# Building an Interface on a CENP-V/GFA Domain

The target is a CENP-V/GFA domain-containing protein from an unclassified member of the Paracoccaceae, and the binder is a minibinder of 81 residues.

Target sequence: MTKLAGSCQCGSITFSSELEPMFVNQCNCERCRKMFGVVQASAIFADHEVEFNGEPSIYTFEGGSGGKIHAHFCPICATKTHFYADALDGLVGIVLGTIDDNHKYPPNSEIFTNYKLNWLKDNGCITESFEEAAVYERLEKVIKSLEDRDIL

Starting binder sequence: SEELLKKRIELLKRMLDNMRDVVKDSGMSEKVKELFYEAIDRFEKLLDKVGLNEEKINQIAMPQFLLQMIIDEEAQEAENQ

Predicted starting complex, target first:
């Protein structure tokens, strides 16, 4: 049963998945801002979980961490639909704005918050927000986040 | 489907194994490496026990992604020193 579907603006590229995204991440880095507009907000899946149809073009650039990002976009309407990061082998990011009913998928994590535009205020959807800090502080936050979720 | 969720768990575990390799091969201090190994082991134990519950798997996946970002950044900083 399809749980998520979407397309580029003109419909030439489509996608679907039977799963919900693992999470929805907002990247605030400047390179993502130039590529995607205000922020890079994407729903994260394993690549094999998403079926794509159509023939996207690819633009490769360096992301905020310095690793390569391969942005896939519709050559007809210029919509960026999804991307792969070399540092995140096996994952695909689906550009949030291309998902049907995307209001169902607010970002729940964000990275590179030190570059965040000052008019993008916290709206209560982000449950994990990470900025540059000492490694011990960042690791402690990740571990506490895991403990607070009562996963088992 | 249950087959897709099994594969999601398998991918998440493979990513943890890759993180162990990044830590091992890095120039991080032994104290920092031990902290990361402990964190990675904790995530793997949760993935072993979580079952095929999509919501709970995703609750592991998000902080695991953040752990990977931290590890990769620290490994890069260690190489630049």
């Amino acid at each position: 049963m399809t749980k998520l579907a979407g397309s580029c603006q003109c419909g030439s590229i489509t996608f679907s998945s039977e799963l919900e995204p693992m999470f929805v991440n907002q990247c605030n880095c400047e390179r993502c801002r130039k590529m995607f507009g205000v922020v890079q907000a994407s729903a994260i899946f394993a690549d094999h979980e998403v079926e794509f149809n159509g023939e996207p073009s690819i633009y490769t650039f360096e992301g905020g961490s310095g690793g390569k990002i391969h942005a896939h976009f519709c050559p007809i309407c210029a919509t960026k639909t999804h991307f792969y990061a070399d540092a995140l082998d096996g994952l695909v990011g689906i550009v949030l704005g291309t998902i049907d009913d995307n209001h169902k998928y607010p970002p729940n994590s964000e990275i590179f918050t030190n570059y965040k535009l000052n008019w993008l205020k916290d709206n209560g959807c982000i449950t994990e927000s990470f900025e540059e800090a000492a490694v011990y502080e960042r690791l402690e936050k990740v571990i506490k986040s895991l403990e607070d979720r009562d996963i088992l | 489907s249950e087959e897709l969720l099994k594969k999601r768990i398998e991918l998440l575990k493979r990513m943890l194994d890759n993180m162990r390799d990044v830590v091992k091969d890095s120039g991080m201090s032994e104290k920092v490496k031990e902290l990361f190994y402990e964190a990675i082991d904790r995530f793997e134990k949760l993935l072993d026990k979580v079952g095929l519950n999509e919501e709970k798997i995703n609750q592991i996946a998000m902080p695991q992604f953040l752990l990977q970002m931290i590890i990769d950044e620290e490994a890069q900083e260690a190489e630049n020193q």

Every structure, contact and ranking described here was computed; no binding was measured.

## Helices 2 and 3 beside the target's late helix

The first step made F43W/L67A/Q68D, with position 43 on binder helix 2 and the other two on helix 3. The combination was a poorer predicted binder, so the parent sequence stayed as it was. Phe43 had packed against target Val142 and Leu146; Trp43 kept both and added Ile143. The side chain of Gln68 had hydrogen-bonded to the backbone of target Ala87, whereas Asp68 only grazed Ala87 and Leu88. Position 67 made slight contact either way. Binder Glu74 also lost a salt bridge with target Arg138. These mixed contacts do not single out a cause.

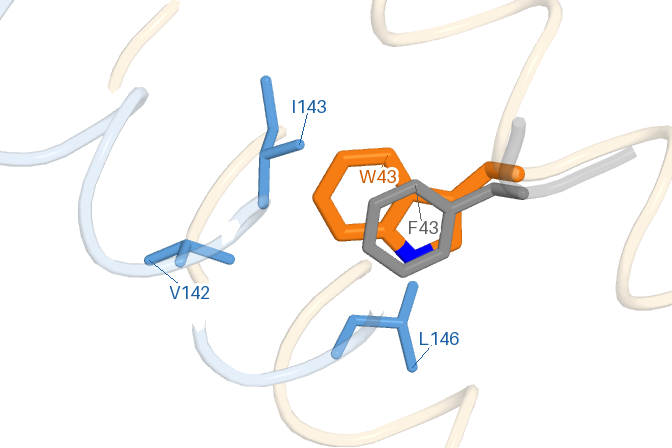
Close-up of F43W with target residues Val142, Ile143 and Leu146; the old side chain is gray, the new one orange and the target blue. Here and below, any dashes link polar atoms that lie close in one sampled model; the text goes by what most predictions agree on, which may be fewer bonds.

## Helix 1 and the start of helix 3

The next step combined L4V, near the start of helix 1, with K56Y, early in helix 3. L4V/K56Y ranked lower than the parent sequence and was dropped. Leu4 had rested on target Glu18 and Leu19, and Val4 kept only Leu19. Lys56 had both packed on target Ile151 and hydrogen-bonded to its backbone; Tyr56 kept only the packing. The smaller valine probably covered less of the target, though the two changes were not separated.

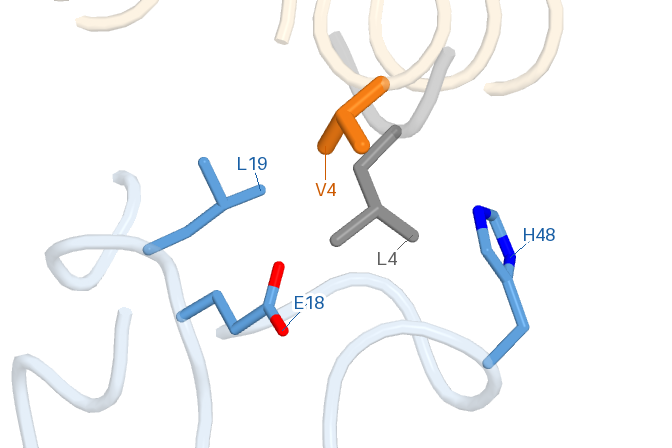
Close-up of L4V with target residues Glu18, Leu19 and His48.

R8F/A61F/P63W then put three large aromatic residues into the binder, one on helix 1 and two on helix 3. This was predicted to be severely damaging, and the parent sequence was kept. The model could not place the variant reliably, so its new contacts cannot be read. In the parent, Arg8 formed a salt bridge with target Glu49, hydrogen-bonded to the backbone of Glu20 and packed on Leu19 and Met22. Ala61 also packed on Met22, while Pro63 lay lightly against Val142, Ser145, Leu146 and Arg149. One likely factor is that phenylalanine has no charge to offer Glu49.

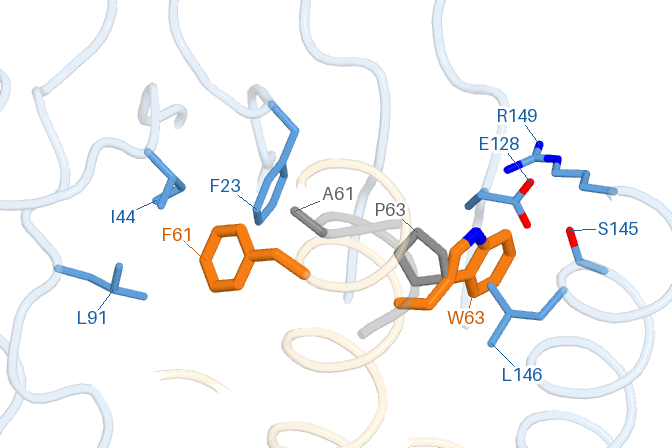
Close-up of P63W and A61F with target residues Phe23, Ile44, Leu91, Glu128, Ser145, Leu146 and Arg149.

The following step was L5D/V32F, on helices 1 and 2. It underperformed the parent sequence in silico by a large margin and was not carried forward. Again no dependable arrangement emerged. Leu5 had packed on target Leu19, and Val32 had made slight contact with Tyr136. Asp5 would bring a charge to the greasy surface of Leu19, a plausible reason for the loss, but Phe32 cannot be cleared of blame.

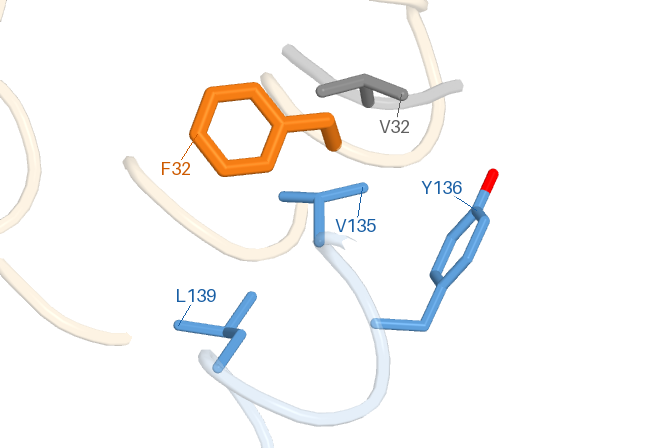
Close-up of V32F, laid onto the parent's pose, with target residues Val135, Tyr136 and Leu139.

R8V/K56M/N58M replaced three polar binder residues, one on helix 1 and two on helix 3, with hydrophobic ones. The result was a far poorer predicted binder, and the parent sequence stood. The variant had no trustworthy pose. What it gave up is clear, however: in the parent, the side chains of Arg8, Lys56 and Asn58 hydrogen-bonded to the backbone of target Glu20, Ile151 and Pro21 respectively, and Arg8 also paired with Glu49. Valine and methionine side chains can supply none of these polar contacts, which probably contributed to the drop.

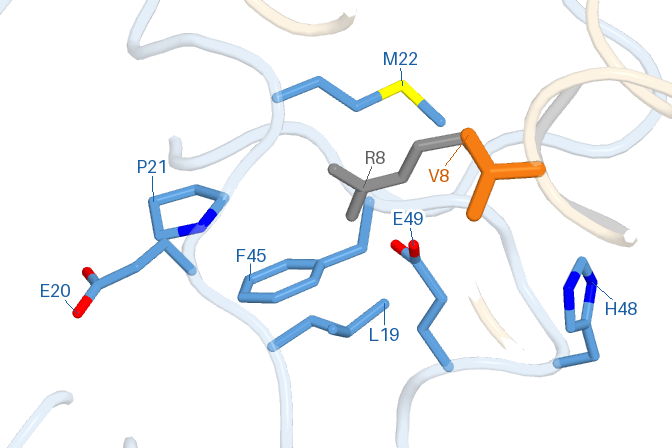
Close-up of R8V with target residues Leu19, Glu20, Pro21, Met22, Phe45, His48 and Glu49.

## Helix 3 over Glu128, and the Glu18 to Met22 stretch

Attention moved to the middle of helix 3 with P63L/L66H. The pair was predicted to boost binding by a large margin and became the new parent sequence. Pro63 had made only slight contact, but Leu63 packed firmly on target Glu128, Ser145 and Leu146. His66 kept Leu66's packing on Glu128 and Phe130 and added a hydrogen bond to Ser109. Ala61 also reached Phe23, although Glu54 and Gln59 each lost a packing contact. The gain may reflect leucine's larger hydrophobic surface together with histidine's added polarity; the two were not tested apart.

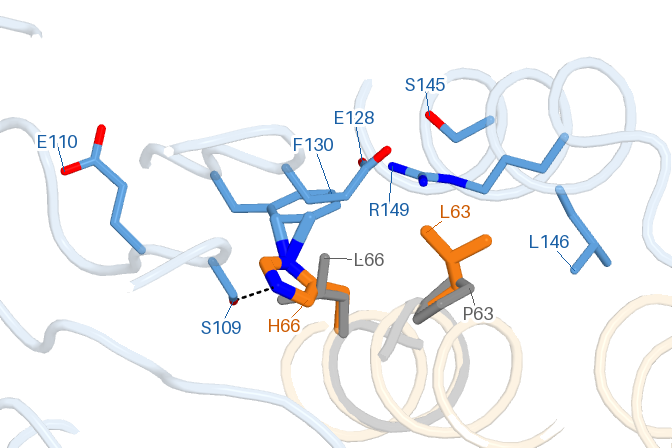
Close-up of L66H and P63L with target residues Ser109, Glu110, Glu128, Phe130, Ser145, Leu146 and Arg149.

M62L/Q68R, also on helix 3, came next. It ranked about level with the parent sequence, which was retained. Leu62 still packed on target Phe23 and Glu128 but let go of Asn108 and Ser109. Arg68 preserved the side-chain hydrogen bond to the backbone of Ala87 while losing its packing on Leu88. Leucine is hydrophobic, like methionine, which may be why the exchange was tolerated.

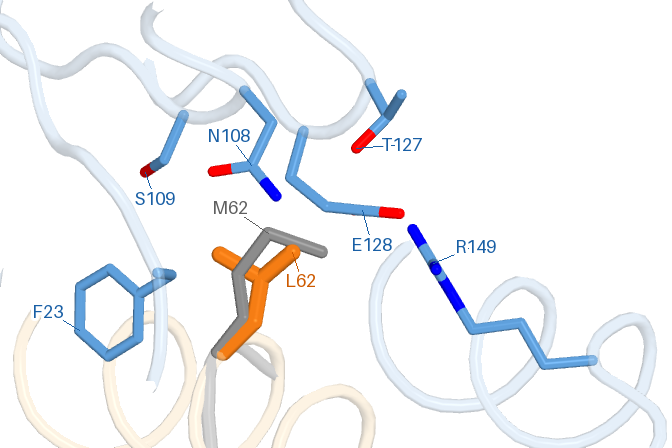
Close-up of M62L with target residues Phe23, Asn108, Ser109, Thr127, Glu128 and Arg149.

L4N/M15I/N58D changed two helix 1 positions and one on helix 3. It was predicted to diminish binding, and the parent sequence remained in place. Asn4 kept target Leu19 but lost Glu18, Ile15 still packed on Leu91, and Asp58 stayed on Met22 without its hydrogen bond to the backbone of Pro21. Elsewhere, Arg8 no longer packed on Leu19, and Glu54 lost its salt bridge with Lys3. Polar asparagine is probably a weaker match for Leu19 than leucine, though the other changes may matter as much.

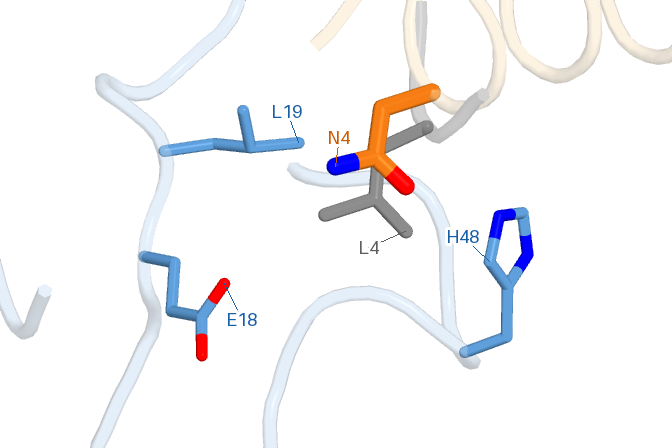
Close-up of L4N with target residues Glu18, Leu19 and His48.

## Around the target's Arg138

Further along helix 3, the next step was I70A/E73N. It outperformed the parent sequence in silico and replaced it. On contacts alone this is surprising: Ile70 had packed on target Arg138, where Ala70 made only light contact with Arg138 and Phe130, and Glu73 gave up a salt bridge with Arg138 for an asparagine with no steady contact. One possible reason is charge, since Glu73 had sat close to the like-charged target Glu132 in the starting design.

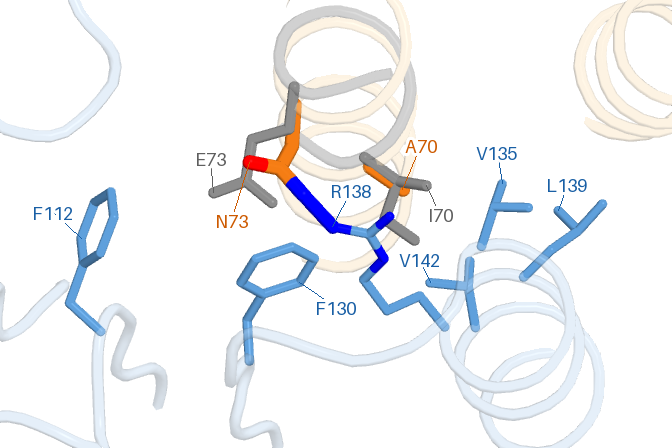
Close-up of I70A and E73N with target residues Phe112, Phe130, Val135, Arg138, Leu139 and Val142.

R8M/E74R/E77R returned to helix 1 and added two arginines late in helix 3. The combination ranked far lower, leaving the parent sequence unchanged. The binder shifted on the target. Met8 kept only Met22 of Arg8's contacts, and Arg74 lost Glu74's packing on Val135. Arg77 did gain a salt bridge with target Glu132, but Phe36 lost Val135, and Phe43 lost Val142 and Leu146. The new charge pair apparently could not make up for these losses, including that of Arg8's pairing with Glu49.

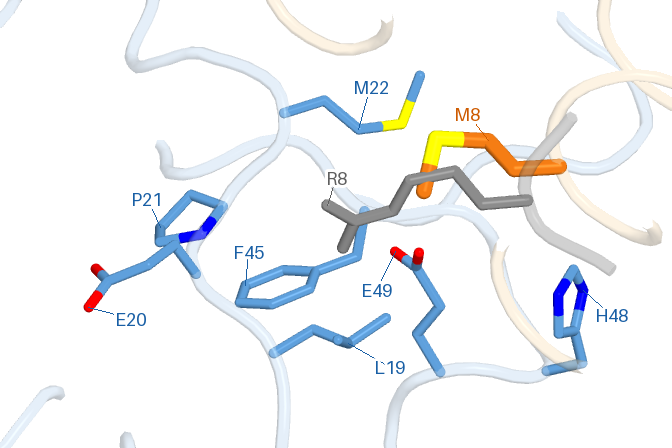
Close-up of R8M with target residues Leu19, Glu20, Pro21, Met22, Phe45, His48 and Glu49.

## The target's strands and terminal residues

L46P/E54R/F65Y touched the end of helix 2 and two positions on helix 3. It was a poorer predicted binder and was set aside. Pro46 exchanged target Leu146 for Ile151 while keeping Leu152. Arg54 traded a salt bridge with Lys3 for one with Glu20. Tyr65 held all of Phe65's packing, on Phe23, Asn25, Leu88 and Ile111, and added a hydrogen bond to Asn25. Meanwhile, Lys56 and Asn58 lost their hydrogen bonds to the target backbone. Repulsion between Arg54 and Lys3 may have hurt, but the three changes cannot be untangled.

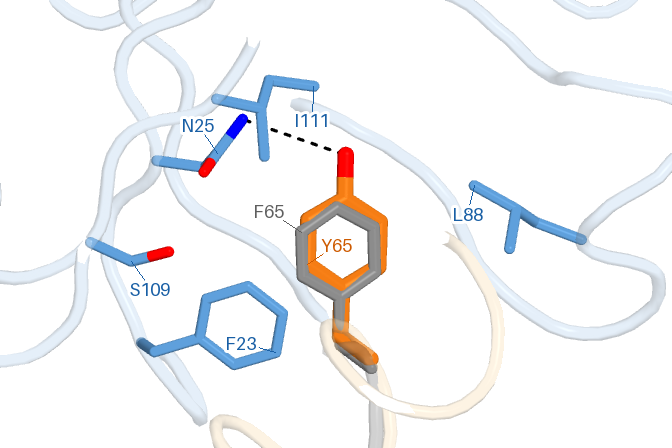
Close-up of F65Y with target residues Phe23, Asn25, Leu88, Ser109 and Ile111.

N18R/V32E placed charged residues at the end of helix 1 and on helix 2. The change was predicted to be tolerated, with no real difference in rank, and the parent sequence was kept. Arg18 gained a hydrogen bond to the backbone of target Asp89 and packed on that residue, while Glu32 lost Val32's packing on Val135. The gain and the loss may roughly have cancelled.

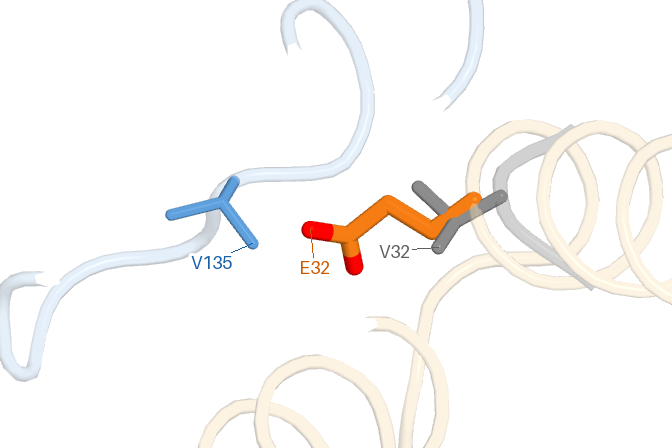
Close-up of V32E with target residue Val135.

I60V/E77K, both on helix 3, followed. Its predicted binding was essentially unchanged, so the parent sequence carried on. Val60 packed on target Ile151 just as Ile60 had, and Lys77 merely brushed Ala133, where Glu77 had no steady contact. Valine and isoleucine are both hydrophobic, which fits the small effect.

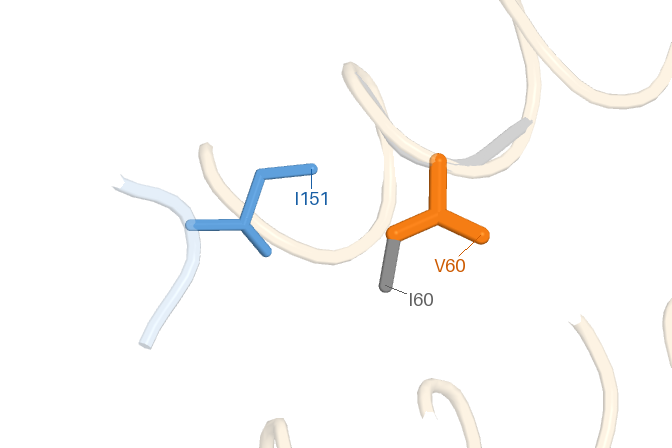
Close-up of I60V with target residue Ile151.

F43I/M69Y paired a helix 2 position with one on helix 3. It ranked lower than the parent sequence and was discarded. Ile43 lost Phe43's packing on target Val142 and Leu146, whereas Tyr69 retained Met69's contacts with Ile111, Phe112 and Phe130. Lys56 also let go of Ile151. Isoleucine's smaller side chain is a reasonable suspect, though M69Y was never tested alone.

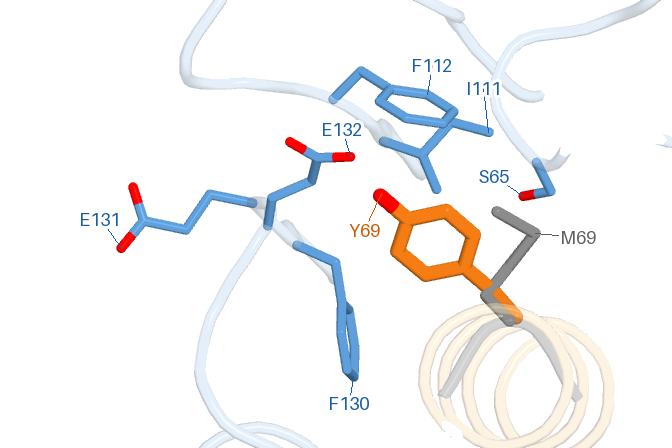
Close-up of M69Y with target residues Ser65, Ile111, Phe112, Phe130, Glu131 and Glu132.

## Helix 1 near Met22 and helix 3 near Ala87

L11T/Q68N/D72L made one change on helix 1 and two on helix 3. Together they were predicted to be advantageous, and the result became the parent sequence. Thr11 kept Leu11's packing on target Ala46 and Gly90. Asn68 lost Gln68's hydrogen bond to the backbone of Ala87, but Leu72 packed on Ala87, which Asp72 had only grazed. Arg8, Leu12 and Met15 also gained packing on Glu49, Met22 and Leu88. Hydrophobic Leu72 probably suits Ala87 better than a charged aspartate, although the credit belongs to the trio.

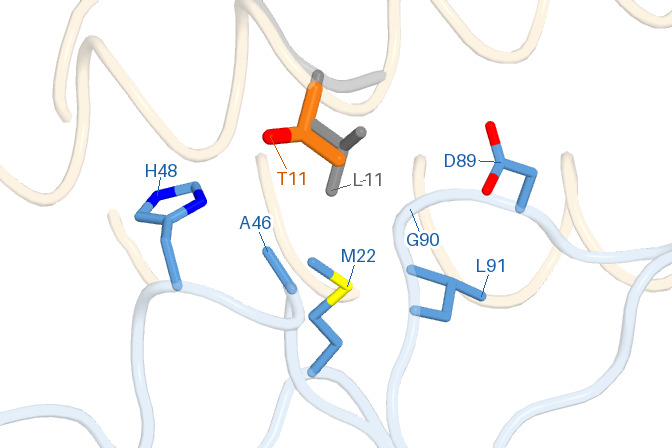
Close-up of L11T with target residues Met22, Ala46, His48, Asp89, Gly90 and Leu91.

L12Y/L72D enlarged a helix 1 residue and restored the aspartate at position 72. It was a far poorer predicted binder, and the parent sequence held. Tyr12 kept target Met22 and added Leu91, but Asp72 barely met Ala87. Glu54 lost both its salt bridge with Lys3 and its hydrogen bond to the backbone of Glu20. Restoring Asp72 undid only part of a smaller earlier gain, so the bulkier Tyr12 is probably also at fault.

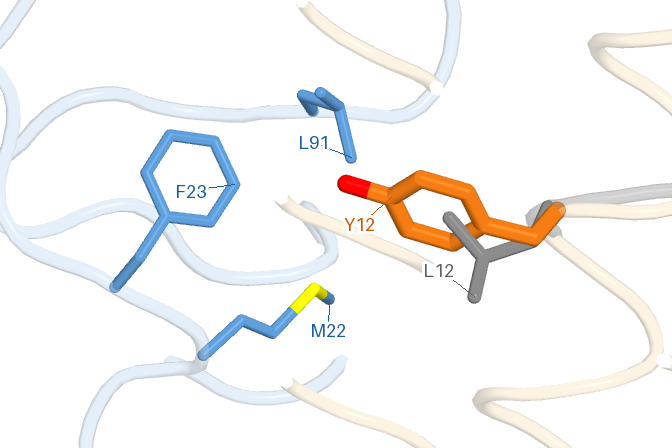
Close-up of L12Y with target residues Met22, Phe23 and Leu91.

R8E/M15V/L46M altered two helix 1 positions and one on helix 2. It underperformed in silico and was not adopted. Glu8 still touched target Met22 and Glu49 but lost Leu19 and the hydrogen bond to the backbone of Glu20. Val15 made only light contact where Met15 had packed on Leu88 and Leu91, while Met46 kept Leu146 and Leu152 and added Ile151. Placing Glu8 beside like-charged Glu49 was probably unfavorable, though Val15 may share the blame.

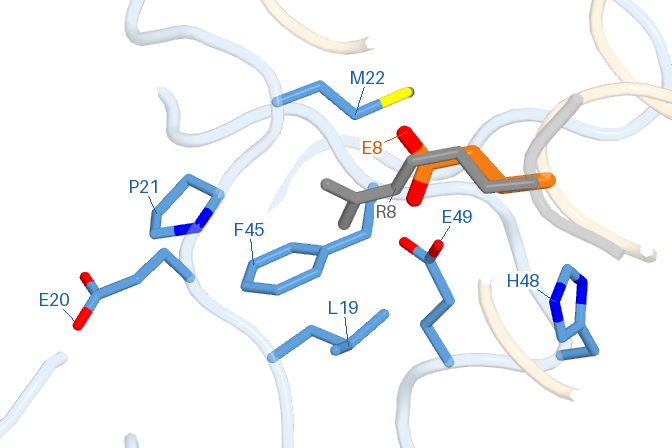
Close-up of R8E with target residues Leu19, Glu20, Pro21, Met22, Phe45, His48 and Glu49.

## Helix 3 from Ile151 to Phe23

K56Y/I60L changed two neighboring contacts on helix 3. Its rank was about the same, and the parent sequence was retained. Tyr56 kept the packing on target Ile151 without Lys56's hydrogen bond, and Leu60 left Ile151 for a light touch on Leu146. Glu54 lost its polar contacts with Lys3 and Glu20 too. The contacts do not explain why so much loss cost so little.

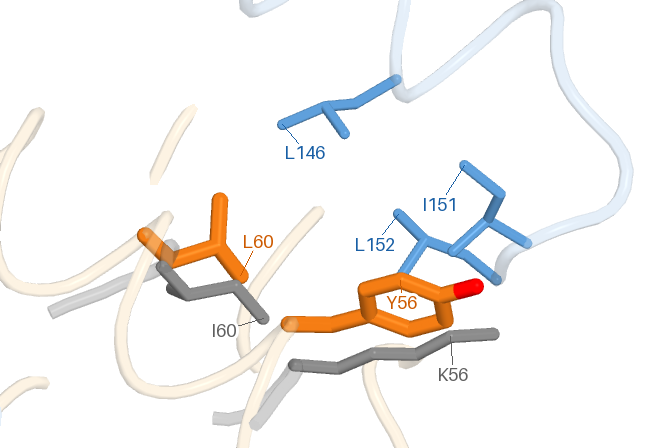
Close-up of K56Y and I60L with target residues Leu146, Ile151 and Leu152.

A61K/M62K put two lysines side by side on helix 3. This was predicted to be severely damaging, so the parent sequence was left untouched. No reliable pose was found. Ala61 had packed on target Met22 and Phe23, and Met62 on Phe23, Asn108, Ser109 and Glu128. Two positive charges are likely a poor match for hydrophobic Phe23, even with Glu128 nearby.

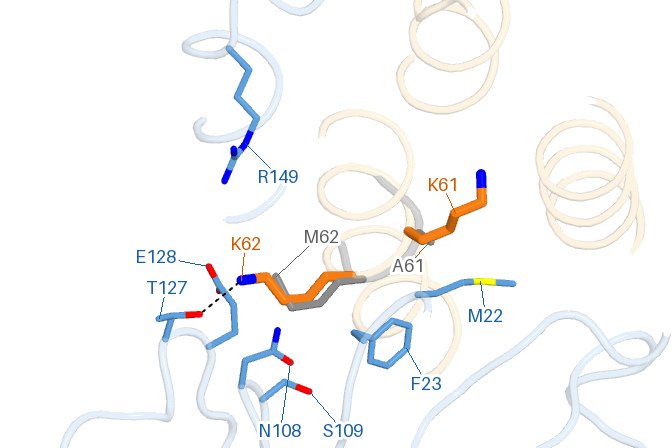
Close-up of M62K and A61K with target residues Met22, Phe23, Asn108, Ser109, Thr127, Glu128 and Arg149.

The best-ranked design was therefore the parent sequence formed by L11T/Q68N/D72L on top of P63L/L66H and I70A/E73N. It ranked far above the starting design.

Best-ranked binder sequence: SEELLKKRIETLKRMLDNMRDVVKDSGMSEKVKELFYEAIDRFEKLLDKVGLNEEKINQIAMLQFHLNMAILNEAQEAENQ

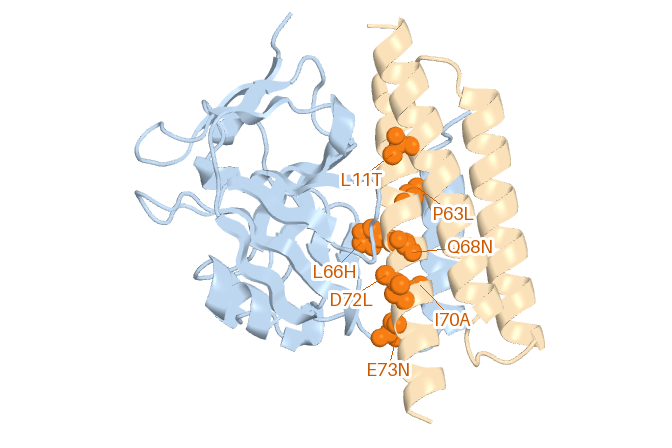
The whole final complex, with the target pale blue, the binder pale orange and the side chains that differ from the start shown as orange spheres.

## What this target wants from a binder

The predictions favor a hydrophobic helix 3 with selected polar contacts. Leucine at 63, over target Glu128, Ser145 and Leu146, and histidine at 66, near Ser109, arrived together in the largest predicted gain. Position 62 accepted leucine in place of methionine, but lysines at 61 and 62 together were damaging. Leucine at 72, against Ala87, belonged to a favorable trio.

On helix 1, the predictions favor keeping Arg8, which pairs with target Glu49 and bonds to the backbone of Glu20. Phenylalanine, valine, methionine and glutamate there all appeared in losing combinations, though never alone. Leucine at 4 also looks preferable to valine or asparagine, with the same caution. On helix 2, phenylalanine at 43 suits Val142 and Leu146; tryptophan and isoleucine both came in poorer combinations.

Some positions look more forgiving. Valine or leucine at 60 and glutamate at 32 were tolerated in their pairs, and tyrosine at 56 was tolerated in one pair but not in another. Near Arg138, alanine at 70 and asparagine at 73 ranked better together despite weaker contacts, so contact alone is an imperfect guide. The main things to avoid are charges against the hydrophobic surfaces of Leu19 and Phe23, a negative charge facing Glu49, and the loss of several polar anchors at once.